Scientist: A protein surface that mixes greasy side chains with acidic ones poses a chemical problem: how do you cover the first without stranding the second away from water? Our target is a DUF1858 domain-containing protein from Peptostreptococcus, and the binder is a nanobody.

The target sequence: MSNLKSEEVFLESRSGIRLDTPVRELFEKFSYLKEYLVMVNPKFNQLKSMASIGGLDKMTVSDLADLGNMPAESIIYMMESRISED

The starting nanobody: QLQLQESGPGLVKPSETLSLTCTVSGGSVSEGNNHWGWIRQPPGKGLEWIGDIDSDGETIYNPSLENRVTISVDTSKNQFSLKLSSVTAADTAVYYCARLSSGSSPGRGSAVRGQGTLVTVSS

The two are predicted to dock like this:
């Protein structure tokens, strides 16, 4: 980490979204994001069933990245892109 | 050690195809567990995710751009590329290529990103 040549960038969200942001808080604040994630990547279909049984209670944005098999940076950029359309 | 450099035309005419290449050194585009992505920042706006491609060639694209975007890899040149068709002035932005890690706790929230290249869409 200390000897990087290209710029290593820590992602910061304009909307205050972090890797440790609880998913429940995220979907409460931006209610359209759950459906948007499902639209982008079918692996997120699980969020619908998980929500109905409390499966999101301890889930973070980082856990979303794992669920979707996507880089955490991509998830955050994707969500920020959707939020900025409003 | 890992270096990413964007290259391509800085000026593109409306309705044409924007084409950019990212050259990777100090690593391999075919190395597993990596995603190779494109992000852009229009003037005065936030970063917008375009899409990424993984080591198996699977792509995921921003739905608002999906019909116009193609990301591909050329392993023989250690490069990956972006093509964005039918451009308009709204596509004017600084374009960045990036290595994005899937999973893995210490790299969480970080990416290795190129320095960016301005592409202006103008007649």
């Amino acid at each position: 980490m200390s000897n990087l040549k290209s710029e290593e960038v820590f992602l910061e969200s304009r909307s205050g979204i972090r890797l440790d942001t609880p998913v429940r808080e995220l979907f409460e604040k931006f209610s359209y994001l759950k459906e948007y994630l499902v639209m982008v990547n079918p692996k997120f279909n699980q969020l619908k069933s998980m929500a109905s049984i409390g499966g999101l209670d301890k889930m973070t944005v980082s856990d979303l990245a794992d669920l979707g098999n996507m880089p955490a940076e991509s998830i955050i950029y994707m969500m920020e892109s959707r939020i900025s359309e409003d | 050690q890992l270096q990413l450099q964007e290259s391509g035309p800085g000026l593109v005419k409306p309705s044409e195809t924007l084409s950019l290449t990212c050259t990777v050194s100090g690593g391999s585009v075919s190395e597993g567990n990596n995603h190779w992505g494109w992000i852009r920042q229009p003037p005065g706006k936030g970063l917008e995710w375009i899409g990424d491609i993984d080591s198996d060639g699977e792509t995921i694209y921003n739905p608002s751009l999906e019909n116009r975007v193609t990301i591909s890899v050329d392993t023989s040149k250690n490069q990956f590329s972006l093509k964005l068709s039918s451009v308009t002035a709204a596509d004017t932005a600084v374009y960045y290529c990036a290595r994005l890690s899937s999973g893995s706790s210490p790299g969480r929230g970080s990416a290795v990103r190129g320095q960016g290249t301005l592409v202006t869409v103008s007649s």

Colleague: Structures and outcomes here all come from comparing computed models, not from measurement. Numbering runs sequentially along each chain, without an antibody scheme. Each round mutates the best design so far, the reference. Initially that is the starting nanobody, which has no reliable placement on the target.

Scientist: Round one is P106->S in the binder's CDR3 loop, where proline's contacts are unknown. Is it a predicted improvement or a regression?

Colleague: Neither; it performs on par. The placement stays uncertain, and P106 remains.

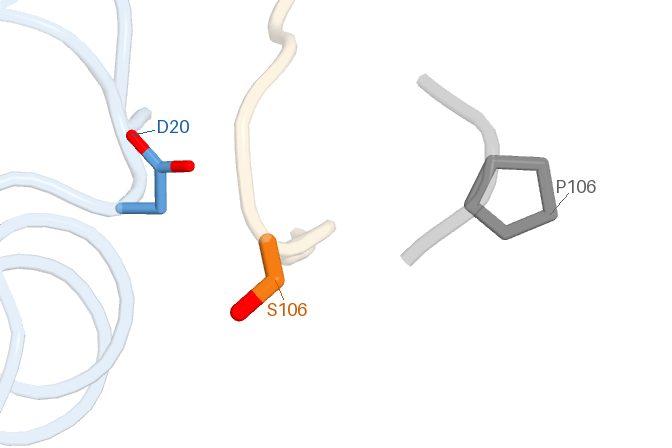
P106->S near target D20, with the old binder laid onto the new pose, the old side chain gray, the new one orange and target residues blue. Each close-up shows one of several predicted models, with close polar atoms joined by dashes; the text counts only contacts that most of the models share.

Scientist: Would Y61->M, at a CDR2 position with no known partner, help or hurt the modelled interaction?

Colleague: Neither, really. Trading the ring for a flexible chain leaves the pose unresolved and the reference unchanged.

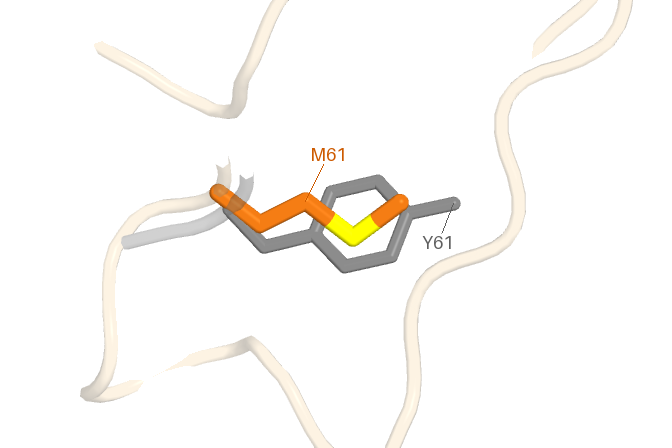
Y61->M, with no target residue close enough to draw.

Scientist: R108->N removes a CDR3 charge, also without assigned contacts. Would predicted binding be any different?

Colleague: No, essentially no different. There is still no dependable pose to interpret, and R108 stays.

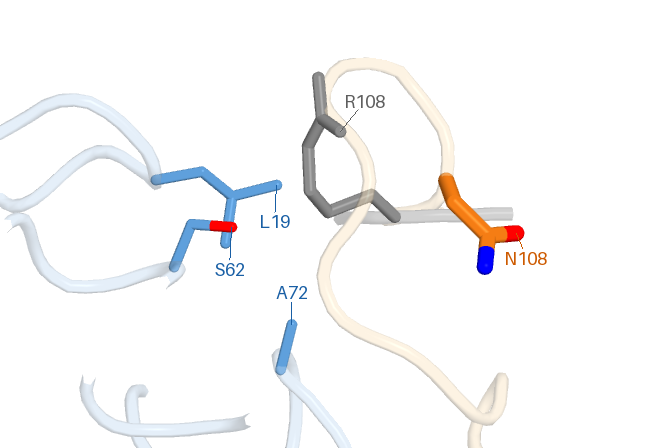
R108->N with target L19, S62 and A72.

Scientist: A111 in CDR3 has no established contacts either. Is A111->D an improvement or a regression?

Colleague: A predicted regression, so it is dropped. An added carboxylate might be unwelcome near the target's acidic residues, but with neither design firmly placed, that is a guess.

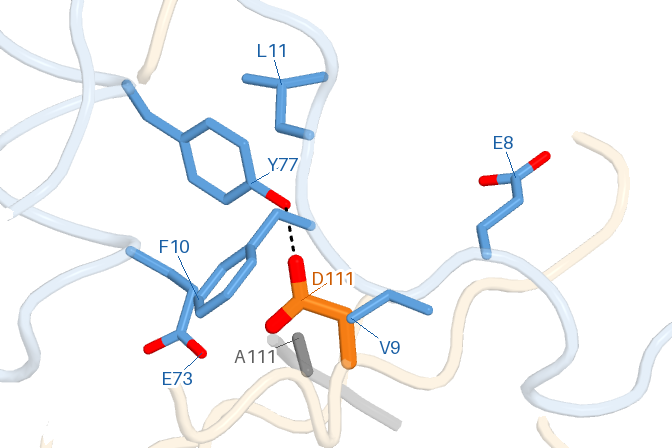
A111->D with target E8, V9, F10, L11, E73 and Y77.

Scientist: Would H35->Y help or hurt? This CDR1 histidine's partners are likewise undetermined.

Colleague: It is predicted to hurt, and H35 stays. The variant doesn't settle onto the target, so no contacts explain why.

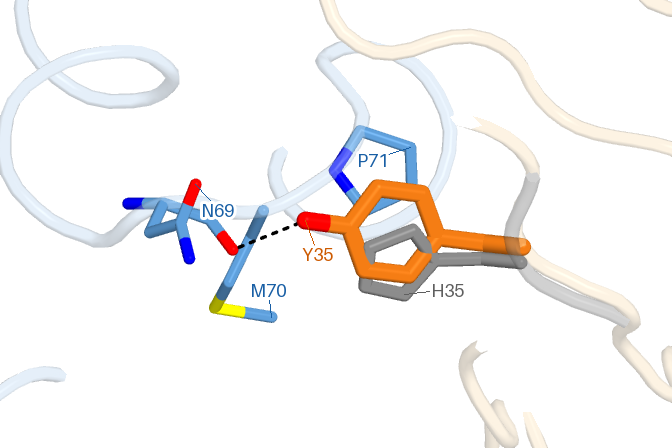
H35->Y with target N69, M70 and P71.

Scientist: L100->Y + A111->H changes two CDR3 residues with no defined partners. Would the nanobody bind any differently?

Colleague: Yes, more strongly in the prediction, and this becomes the reference. A definite pose emerges. Binder Y100 lies against target P71, E73 and Y77. Binder H111 touches target V9, E73 and Y77, and its backbone hydrogen-bonds to that of V9. The rings probably offer broad surfaces to the target's proline and tyrosine, though this round can't divide the credit between the mutations.

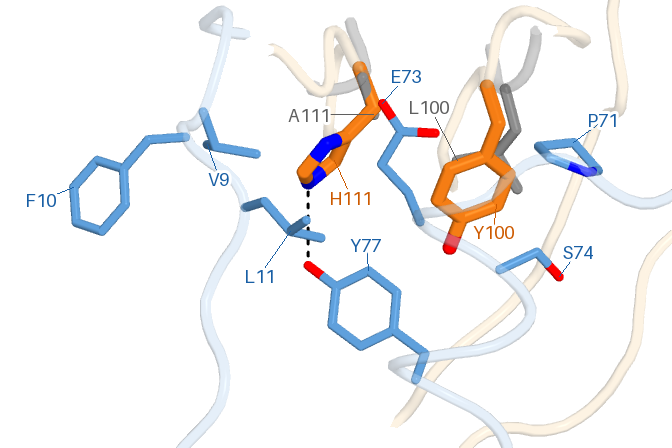
L100->Y + A111->H with target V9, F10, L11, P71, E73, S74 and Y77.

Scientist: Next is Y100->T + S101->I. Y100 covers target P71, E73 and Y77, while S101 has no lasting contact. Improvement or regression?

Colleague: A large predicted regression, and both are discarded. The pose becomes uncertain again. Threonine is plausibly too short to replace the ring, although I101 may contribute.

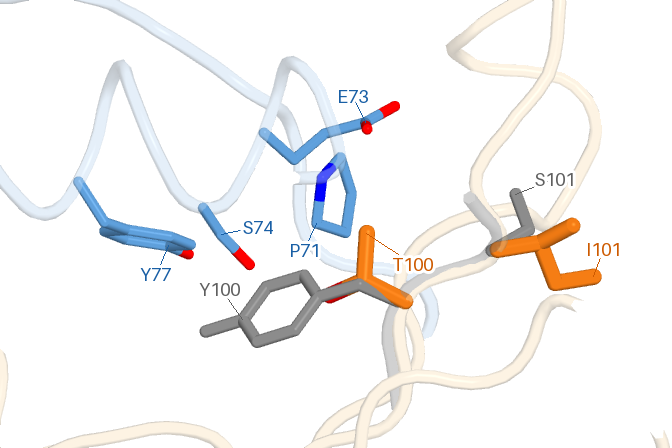
Y100->T + S101->I with target P71, E73, S74 and Y77.

Scientist: In the reference, binder H35 rests on target P71. Would H35->F help or hurt?

Colleague: Neither, really, in the models. Phenylalanine meets the same proline, apparently doing the same job here. We keep H35.

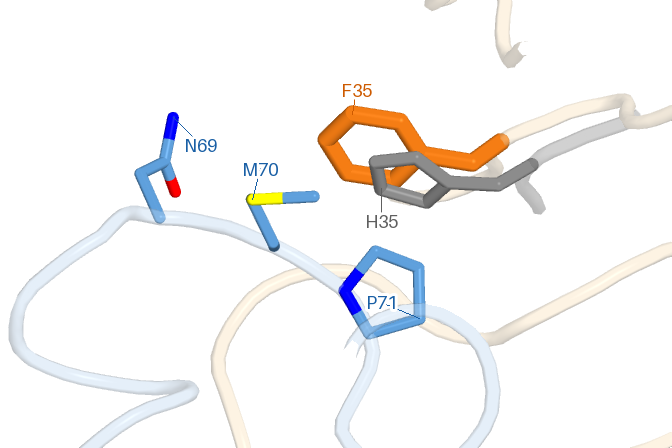
H35->F with target N69, M70 and P71.

Scientist: H35->Y + S102->W alters that same neighbour of P71 and a CDR3 serine with no regular partner. Any difference in binding?

Colleague: Yes, it is computed to be weaker, so the reference stands. No trustworthy pose remains. Tyrosine at 35 already hurts alone in the starting design, which makes it a suspect, but the bulky tryptophan could also matter.

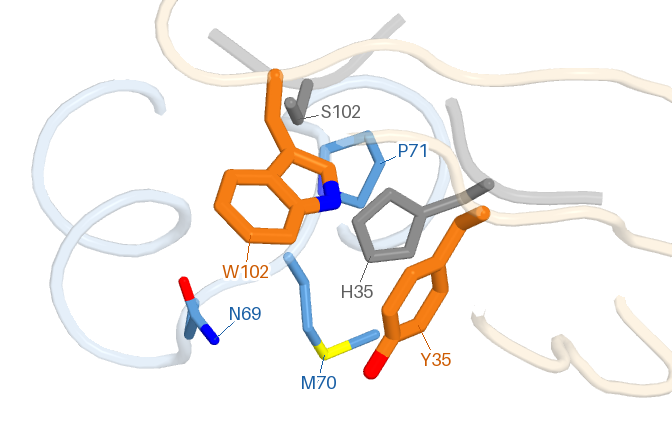
H35->Y + S102->W with target N69, M70 and P71.

Scientist: Binder P106 now touches target L19. Is P106->V an improvement or a regression?

Colleague: Neither; it is predicted on par and isn't adopted. Valine holds no consistent contact, which suggests that touching L19 is worth little.

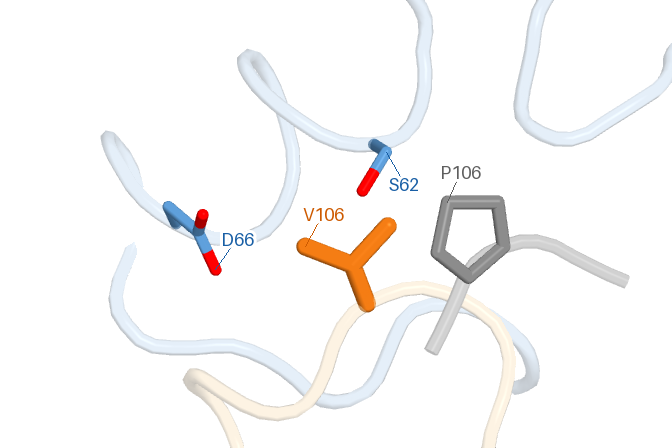
P106->V with target S62 and D66, the old binder laid onto the new pose.

Scientist: In CDR2, I60 sits against target M70. Would I60->F help or hurt?

Colleague: It helps in the prediction and joins the reference. F60 keeps M70 and also reaches target N41, while binder H35 gains a contact with M70. The larger, flatter side chain probably covers more of this patch, and methionine generally pairs well with aromatic rings.

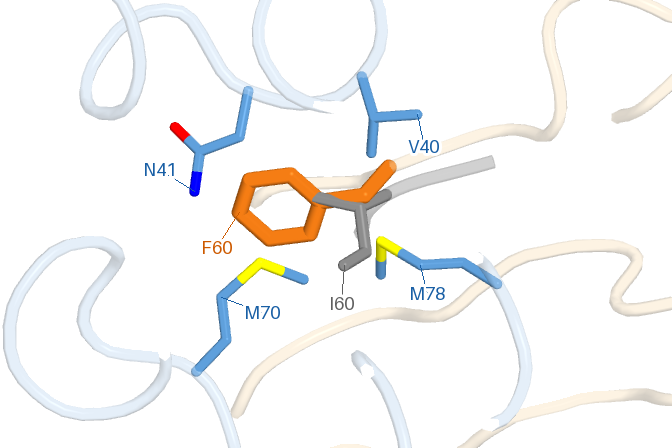
I60->F with target V40, N41, M70 and M78.

Scientist: Binder Y100 now spans target P71, E73, S74 and Y77. Would Y100->V bind any differently?

Colleague: Yes, far more weakly by prediction, so Y100 stays. The nanobody loses its defined placement. This single mutation isolates the tyrosine's importance: a short, branched side chain presumably can't bridge those residues, even if it is hydrophobic.

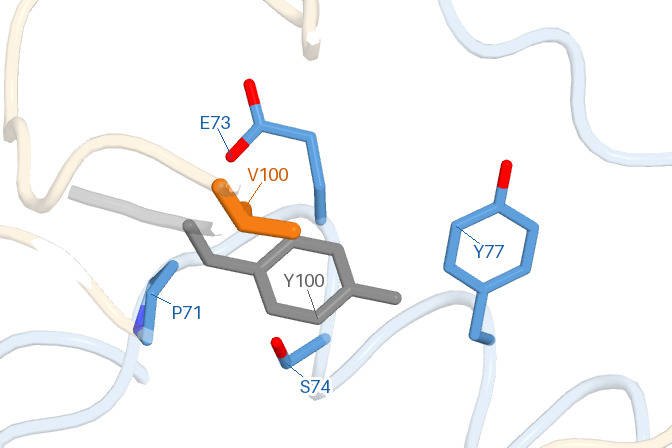
Y100->V with target P71, E73, S74 and Y77.

Scientist: Y100->I + P106->W replaces that same tyrosine and the proline beside target L19. Improvement or regression?

Colleague: A large computed regression, and neither is kept. I100 reaches only E73, W106 finds no stable partner, and binder H111 loses E73. The pose shifts, with new hydrogen bonds from binder Q3 to the target's S6 backbone, between the backbones of binder G109 and target L11, and from binder S110 to target E8. These apparently can't make up for the missing ring, though W106 may share the blame.

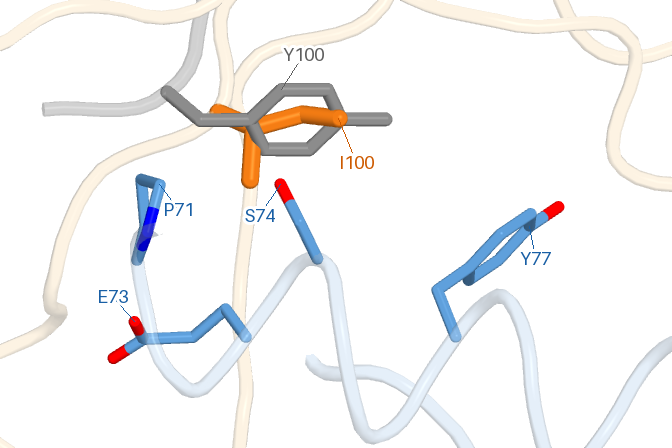
Y100->I with target P71, E73, S74 and Y77.

Scientist: With F60 present, binder H35 touches target M70 and P71. Would H35->F help or hurt here?

Colleague: It is predicted to help, and F35 is carried forward. It touches the same residues, while binder H111 loses target E73, so the contacts alone don't explain the gain. Perhaps a less polar ring pays off only once this position reaches M70, which would fit its neutral result without F60.

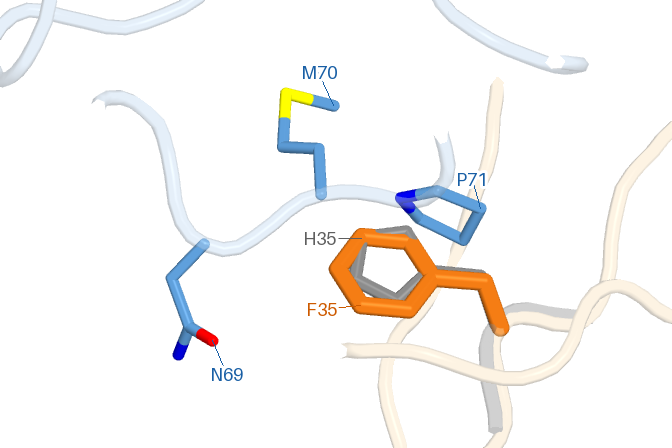
H35->F with target N69, M70 and P71.

Scientist: Consider F60->S + G109->N. Binder F60 covers target N41 and M70, and the backbone of G109 in CDR3 hydrogen-bonds to target E8. Would binding change?

Colleague: Yes, it is expected to be far weaker, and the reference holds. The variant can't be placed reliably. Serine may leave M70 uncovered, and asparagine may disfavor a backbone shape that glycine allows, but the effects can't be separated.

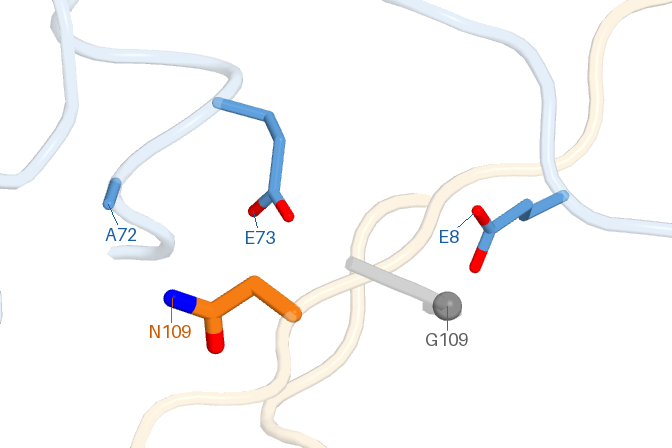
G109->N with target E8, A72 and E73, the variant laid onto the earlier design's pose.

Scientist: F35->Y adds a hydroxyl to the ring lying on target M70 and P71. Improvement or regression?

Colleague: A large predicted regression, so F35 stays. Y35 keeps both contacts and hydrogen-bonds to the backbone of target N69, and binder H111 regains target E73. Those contacts don't account for the loss. The hydroxyl might cost more in lost hydration or crowding than its bond repays, consistent with every Y35 variant faring worse.

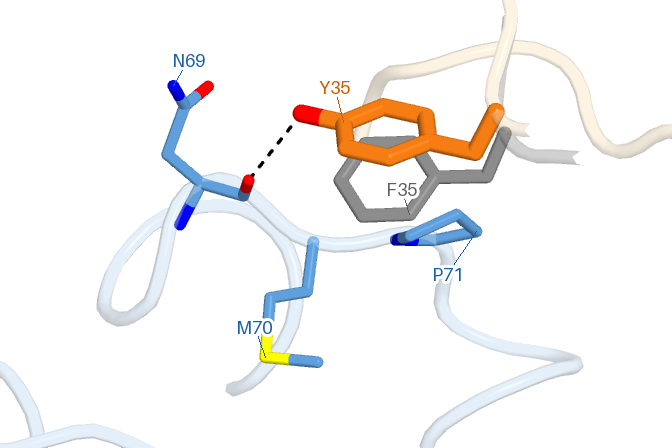
F35->Y with target N69, M70 and P71.

Scientist: Which design comes out best overall?

Colleague: The one carrying H35->F + I60->F + L100->Y + A111->H. It is predicted to bind far better than the start, with a confidently modelled interface.

Its sequence: QLQLQESGPGLVKPSETLSLTCTVSGGSVSEGNNFWGWIRQPPGKGLEWIGDIDSDGETFYNPSLENRVTISVDTSKNQFSLKLSSVTAADTAVYYCARYSSGSSPGRGSHVRGQGTLVTVSS

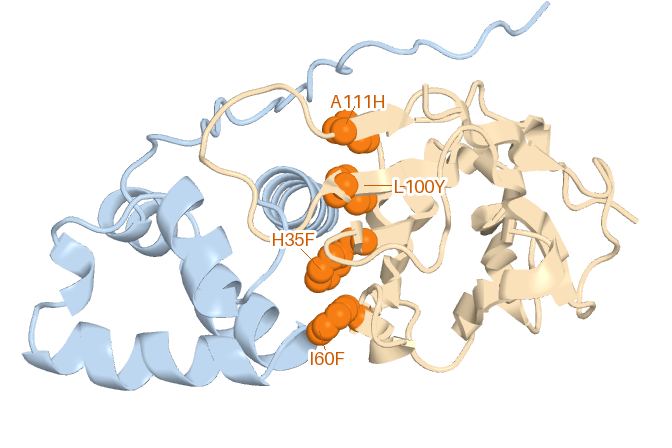
The whole final complex, target pale blue and binder pale orange, with side chains that differ from the start as orange spheres.

Scientist: So what does this target want from a binder?

Colleague: The predictions favor aromatic cover for the target's stretch from M70 to Y77. Binder F35 and F60 share M70, and Y100 extends from P71 onto the helix bearing E73, S74 and Y77. Binder H111 packs against and hydrogen-bonds to Y77, although histidine is never tested alone. The backbones of G109 and H111 hold the target's loop at E8 and V9.

Unmutated positions complete the modelled interface, though their importance is untested. Hydrophobic framework residues I39, L47 and W49 gather on target Y77, with W49 also reaching V40 and M78. Polar binder residues supply hydrogen bonds: D52 to target S74, N62 to Y36 and S81, and S64 to E85.

Scientist: And what should a designer avoid?

Colleague: The predictions disfavor small branched residues at 100, tyrosine at 35, the pair F60->S + G109->N and, less certainly, an acid at 111. Position 106 tolerates serine or valine where tried. Above all, they favor keeping tyrosine at 100 and phenylalanine at 35 and 60, even over variants that gain hydrogen bonds.